Minibinder design against a GIY-YIG domain-containing protein

The target was a GIY-YIG domain-containing protein.

Target sequence: MSRNYNYYVYIMASVSGVLYVGVTNNLIRRVEEHKNETVDGFSKKYKTHKLVYYEWFTDVNCAILREKEIKKWRREKKIYLVEKENDRWGDLNGNLIGK

Starting binder: QSIDEQIDKAMAELKELVKKAYKSGKSKPIALEYARNVRILYKMIKKSKDPEEREFLLKNMKSKLRQMKNYLQ

Computed backbone of the complex, before any changes:
């Protein structure tokens, strides 16, 4: 990864399958905020606690453009995107803890 | 297939996807950013001596290539 900047476009899911799309420069912290329900009213109401998809970027403008693009998609297209990488809908948070 | 063979295959696929990006009607900035991300991961694999780190980086290279491929469809 670039030493200077890391940006992530991500999708969170609730148990009931509600999807939340966001962008952040600190994915691990943002996922914790979702789990602690301290992001916003929508994610708190629907309890979007599970990280189901993410894309890493080094260019903030590309990350913002991608997030806006995905956010506008119909639910079915977001599901397709998730299932290309995460067909079991597992919580990817464990994959972030890294190294 | 060895990890080195998988890495070489990934970089060959990247080359073909970059050609496709220049021909597509999709946003070139995003497609080329995906390509930059793959090249950064490749550089990291070349420097890494930790087998677990190398496998993790290769997994991320493959994931980024799938993201790029899907984007260009």

All structures here were predicted, and every change in binding reflects a model's assessment of the variant's interface, not a measurement.

Trial 1. With Y34D, S63Y, K64I and N70L, the binder ranked far worse than its parent, the starting design. Y34, on binder helix 2, had hydrogen-bonded to target E55 and R66 and rested against E55 and F57. On helix 3, S63 had bonded to target E85 and K64 to the W56 backbone. Aspartate lacks tyrosine's reach and isoleucine has no side-chain donor, but the variant could not be placed reliably, so the cause remained uncertain.

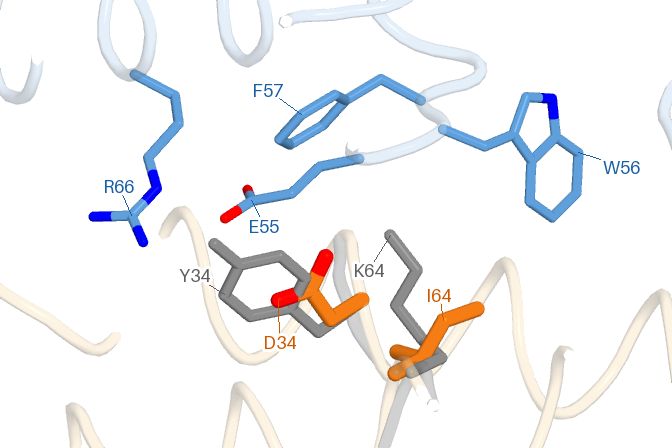
Y34D and K64I overlaid on the parent's pose near target E55, W56, F57 and R66, with old side chains gray, new ones orange and target residues blue. Throughout, dashed lines are the polar contacts of just the one model drawn; the description keeps to bonds found in a majority of the models.

Trial 2. Y34N with I40S was predicted to impair binding severely, and the parent was retained. Asparagine can hydrogen-bond but is much shorter than tyrosine, while serine offers little of the nonpolar surface that binder I40 had laid against target W56. Either loss could have mattered; no dependable pose emerged.

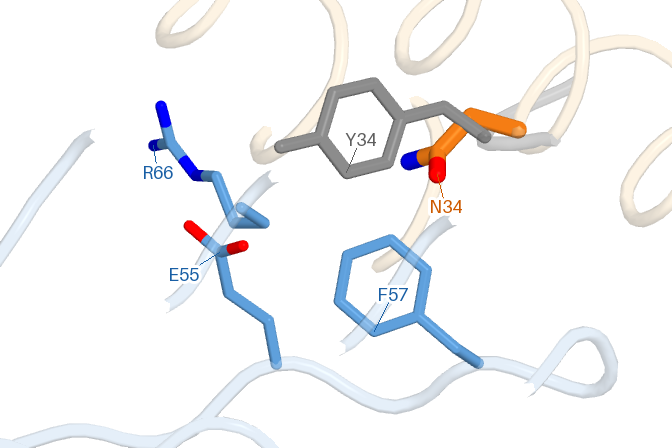
Y34N beside target E55, F57 and R66.

Trial 3. The combination E52Y, K64Q, N70D and Y71W was far less likely to bind, by the model. The binder settled in a different pose. Q64 still bonded to the target's W56 backbone and also packed against that residue, but W71 lacked Y71's contact with target R66. Neither Y52 nor D70 engaged the target steadily, and no single mutation could be blamed.

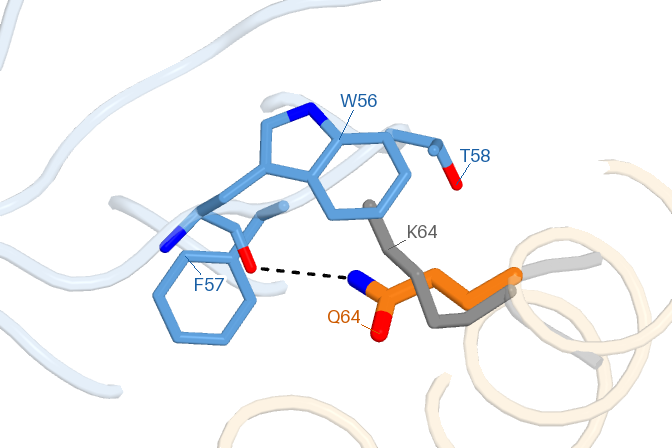
K64Q near target W56, F57 and T58, with the parent overlaid on the new pose.

Trial 4. E33Y and N60S were together expected to hurt badly. Binder E33, on helix 2, had packed against target F57 and C62 and hydrogen-bonded to T58 and the backbone of the T58–D59 loop. A carboxylate suits backbone NH groups, and a bulky ring probably could not replace it. Binder N60 had only grazed target Y54. The variant's placement was too uncertain to test this explanation.

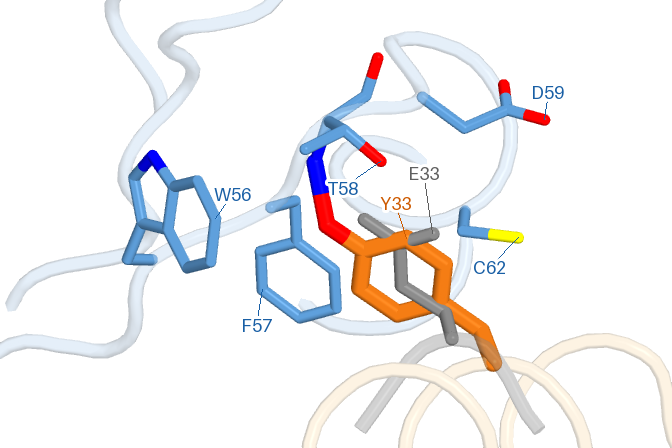
E33Y beside target W56, F57, T58, D59 and C62.

Trial 5. The pair E33R and F56L ranked far below the parent. The pose changed, with R33 lying against target W56 and binder L56 against target C62. Arginine might seem a better neighbour for target D59 than glutamate, but it cannot accept hydrogen bonds as a carboxylate does, and the bonds to the loop disappeared.

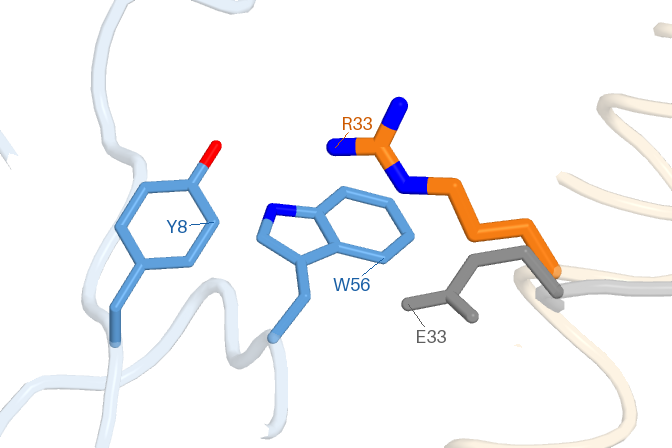
E33R near target Y8 and W56, with the parent overlaid on the new pose.

Trial 6. Introducing I30T and I40L was predicted to weaken binding greatly. Binder I30 had packed on L65 and R66 of a target helix, and threonine is smaller and more polar. Leucine preserved the hydrophobicity of position 40 but changed the shape available to target W56. With no credible pose, their effects could not be separated.

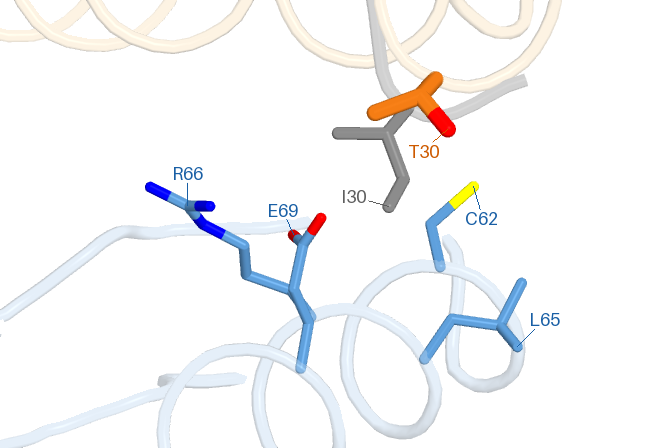
I30T overlaid on the parent's pose near target C62, L65, R66 and E69.

Trial 7. R36K with Q67N ranked worse than the parent. K36 gained a hydrogen bond to target T58. Binder Q67, on helix 3, had bonded to the target's Y54 backbone and packed on E55, whereas the shorter asparagine bonded to Y53. Packing was also lost from binder Y34, R66 and Y71 to target E55, E85 and R66 respectively, suggesting a looser fit overall.

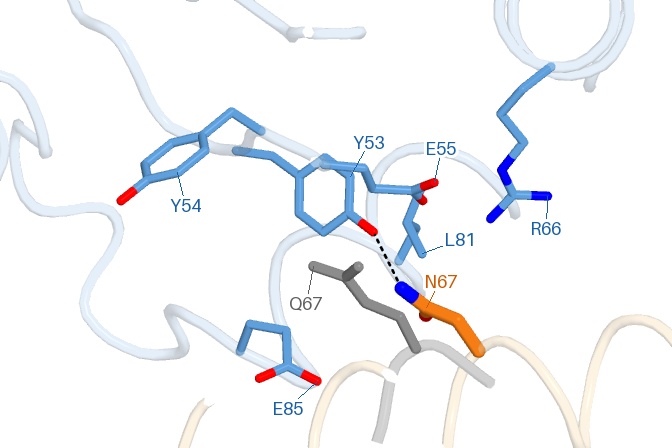
Q67N among target Y53, Y54, E55, R66, L81 and E85.

Trial 8. S63N and R66K left predicted binding about the same, and were not kept. N63 preserved the hydrogen bond to target E85. K66 still packed there, but exchanged arginine's salt bridge to E85 for a bond to the target's K84 backbone, while binder Q67 gained bonding and packing with E85. This polar edge appeared to tolerate alternative arrangements.

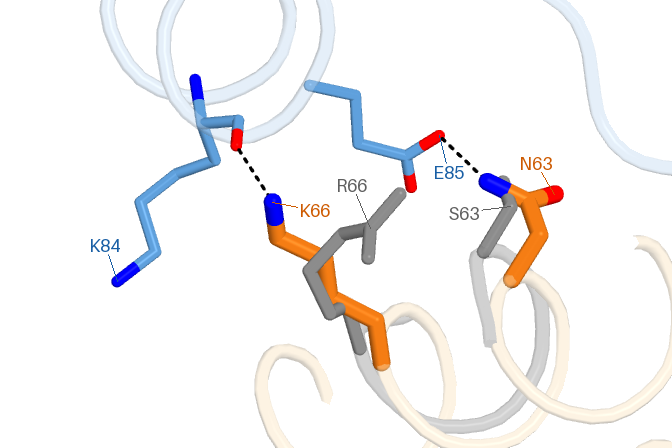
R66K and S63N beside target K84 and E85.

Trial 9. A variant carrying E33K, I40L, K59D and Y71F was much less likely to bind, by the model, and had no trustworthy pose. Lysine removed the carboxylate that had met the target's T58–D59 loop, a plausible cause. However, the binder residues facing target W56 and R66 changed too, as did K59, which had brushed target N95.

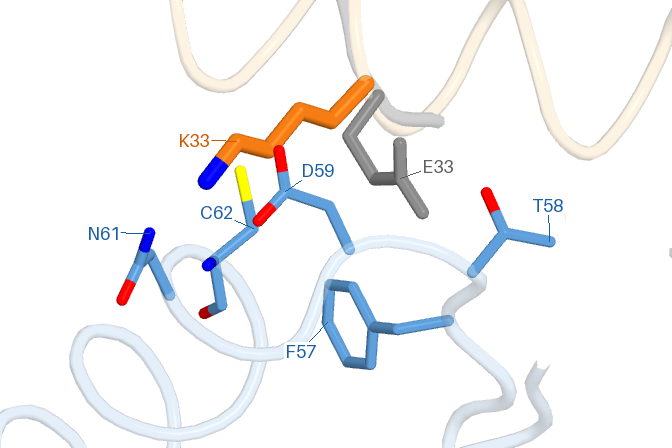
E33K overlaid on the parent's pose near target F57, T58, D59, N61 and C62.

Trial 10. S27Y, I45A, Q67V and Y71K were collectively expected to hurt a great deal. Valine cannot reproduce Q67's hydrogen bond to the target strand at Y54, and lysine might be repelled by target R66. Binder S27 and I45 had made no lasting target contact, though mutating them could affect the binder's fold. No reliable pose was available to distinguish these possibilities.

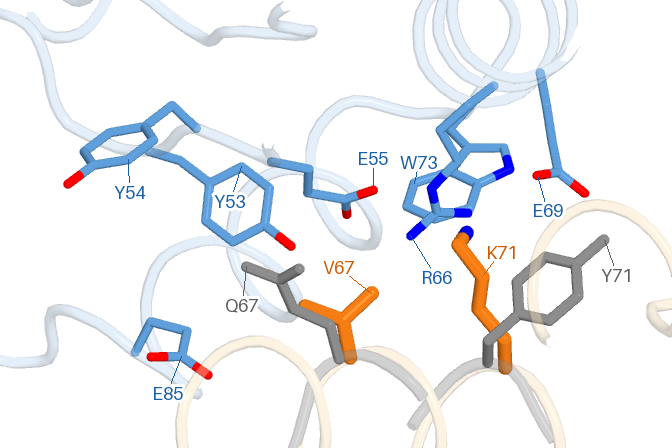
Q67V and Y71K overlaid on the parent's pose near target Y53, Y54, E55, R66, E69, W73 and E85.

Trial 11. M44K with F56Y was predicted to improve binding, and this variant became the parent. Binder F56, on helix 3, had only skimmed target N95, whereas Y56 packed against the target's C-terminal K99. A ring can lie along lysine's aliphatic chain, and the hydroxyl may suit an exposed edge. Position 44 stayed clear of the target, although an indirect contribution was possible.

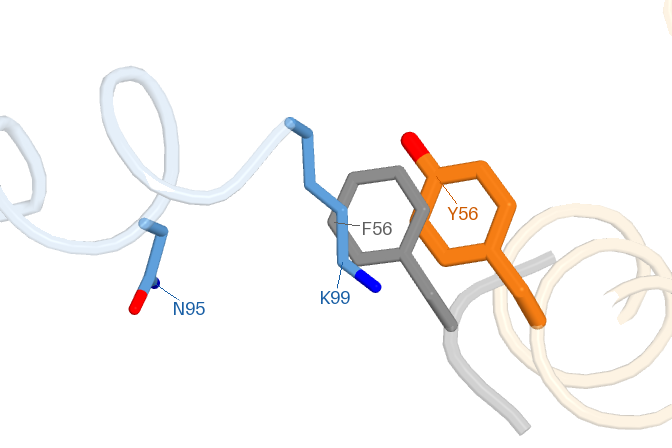
F56Y beside target N95 and K99.

Trial 12. Adding S27R and Y71D to the new parent made it rank far worse. D71 formed a salt bridge with target R66 but also sat near the negatively charged E69, which may have offset it. Binder Q67 lost its bond to the target's Y54 backbone, although K64 gained packing on W56. R27, in a binder loop, made no steady contact.

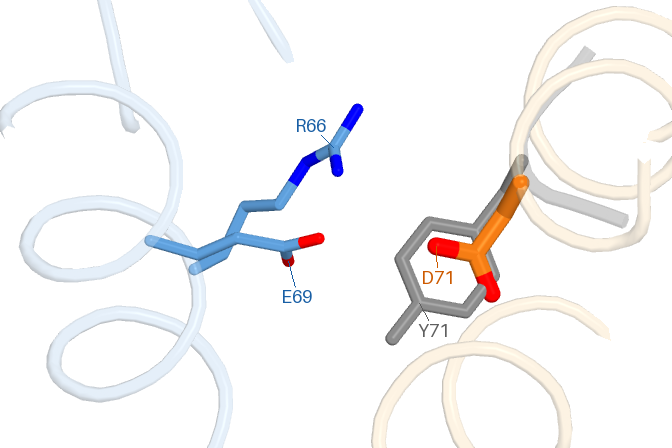
Y71D beside target R66 and E69.

Trial 13. The set E33D, S63G, R66E and Q73R was expected to hurt and was discarded. D33 kept the hydrogen bonds to the target loop, and binder I30 and N37 gained contacts. The likelier trouble lay elsewhere: E66 lost the salt bridge to target E85, and R73 traded Q73's bond with target Y80 for a position near the like-charged K84. Glycine may also have destabilized helix 3.

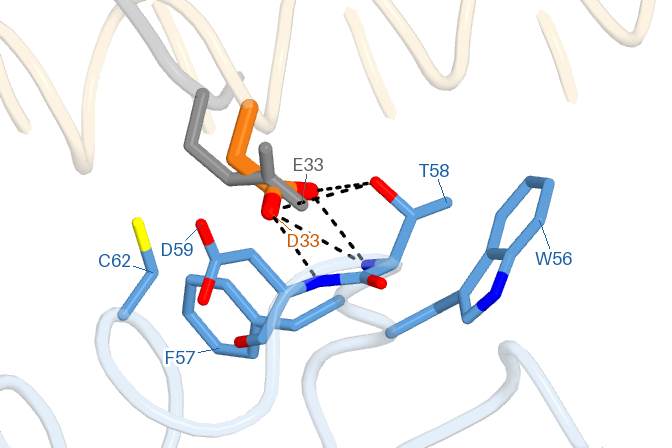
E33D beside target W56, F57, T58, D59 and C62.

Trial 14. With P29M, I30M, K62Q and S63T, the binder was more likely to bind, by the model, and replaced the parent. On helix 2, P29 had scarcely reached target C62, but M29 packed on C62 and L65. M30 covered target F57, C62 and R66, where the parent's I30 had packed only on R66. Flexible methionines plausibly filled this largely nonpolar patch better. Q62 and T63 added no contacts, while binder Y34 and Y71 lost packing on target E55 and R66 respectively.

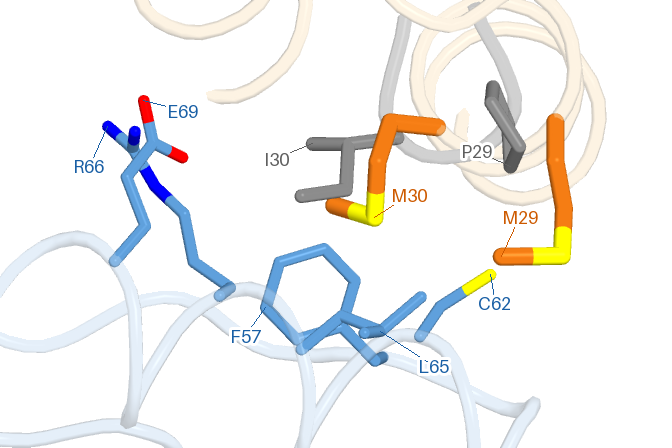
I30M and P29M beside target F57, C62, L65, R66 and E69.

Trial 15. Y34E and Y71V were predicted to impair binding sharply relative to this parent. Binder Y71 now barely met the target, making position 34 the stronger suspect. Glutamate might pair with target R66, but it would face the acidic E55 and offer no ring to F57. The model found no convincing pose.

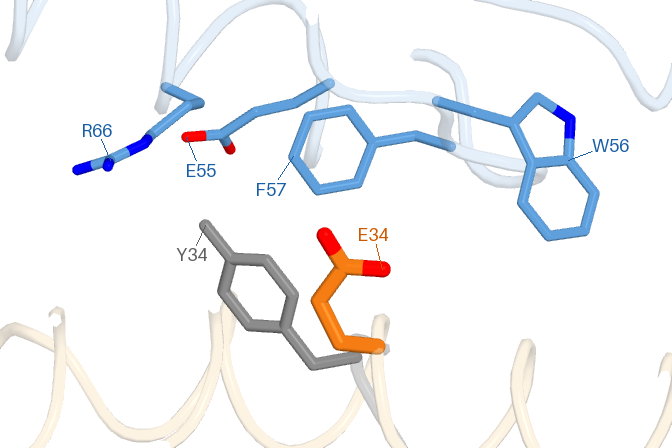
Y34E overlaid on the parent's pose near target E55, W56, F57 and R66.

Trial 16. Y34R combined with N37W ranked far worse, again without a reliable pose. Arginine would bring positive charge close to target R66. Binder N37 had packed on target W56 and hydrogen-bonded to T58, and tryptophan may have been too large for that space.

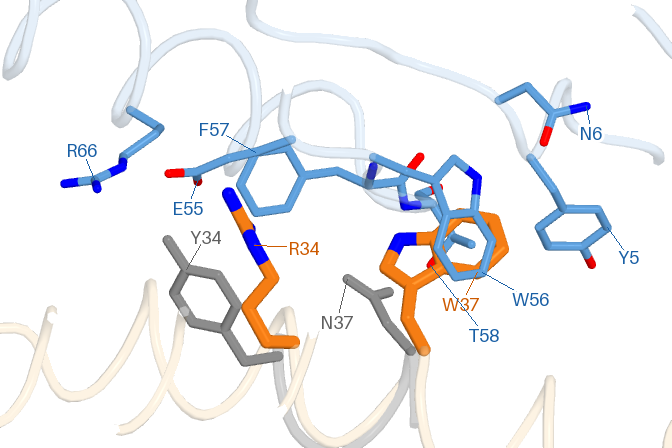
N37W and Y34R overlaid on the parent's pose near target Y5, N6, E55, W56, F57, T58 and R66.

Trial 17. M29L with Y34W was expected to hurt heavily, so the parent stood. L29 still touched target C62 but no longer L65. W34 packed on target F57 and R66 yet lost tyrosine's hydrogen bonds to E55 and R66, suggesting that an aromatic ring alone was insufficient.

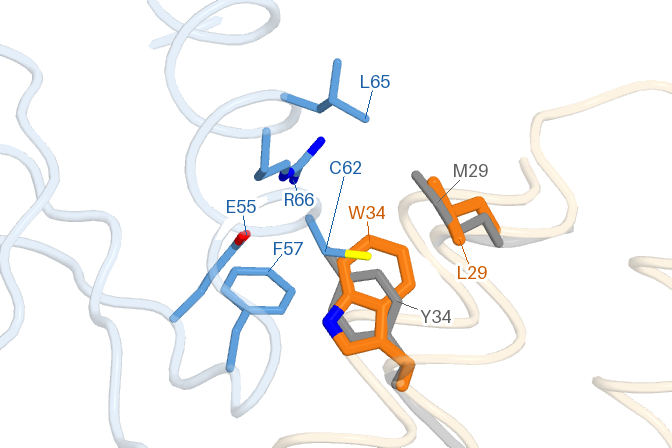
Y34W and M29L beside target E55, F57, C62, L65 and R66.

The best design came from trial 14 and carried P29M, I30M, M44K, F56Y, K62Q and S63T. It ranked far better than the start, with a confidently predicted interface.

Final binder: QSIDEQIDKAMAELKELVKKAYKSGKSKMMALEYARNVRILYKKIKKSKDPEEREYLLKNMQTKLRQMKNYLQ

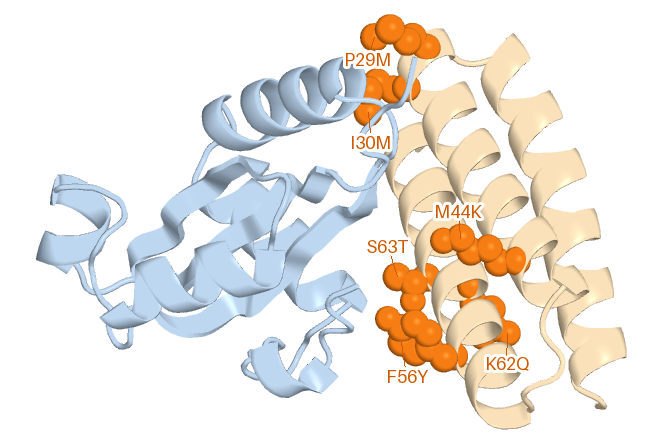
The final complex, with the target pale blue, the binder pale orange and side chains that differ from the start as orange spheres.

Because mutations always came in groups, individual preferences remained inferences. On binder helix 2, the predictions favored flexible hydrophobic side chains at 29 and 30 against target F57, C62, L65 and R66. They favored a carboxylate at 33 for the target's T58–D59 loop, despite the nearby negative charge, and tyrosine at 34 to link target E55 and R66 while packing on F57. Binder N37, I40 and L41 covered target W56.

On helix 3, the predictions favored long polar side chains, K64 and Q67, reaching the target's strand backbone at W56 and Y54. Binder R66 paired with target E85, where lysine also seemed tolerable, and N70 bonded to target K84. Tyrosine at binder 56 accompanied a predicted gain, though it was not among the final interface's main contacts. The changes to avoid, by the model, were replacing Y34, putting basic or aromatic residues at 33, shortening Q67, and placing like charges near target E69, K84 or E85.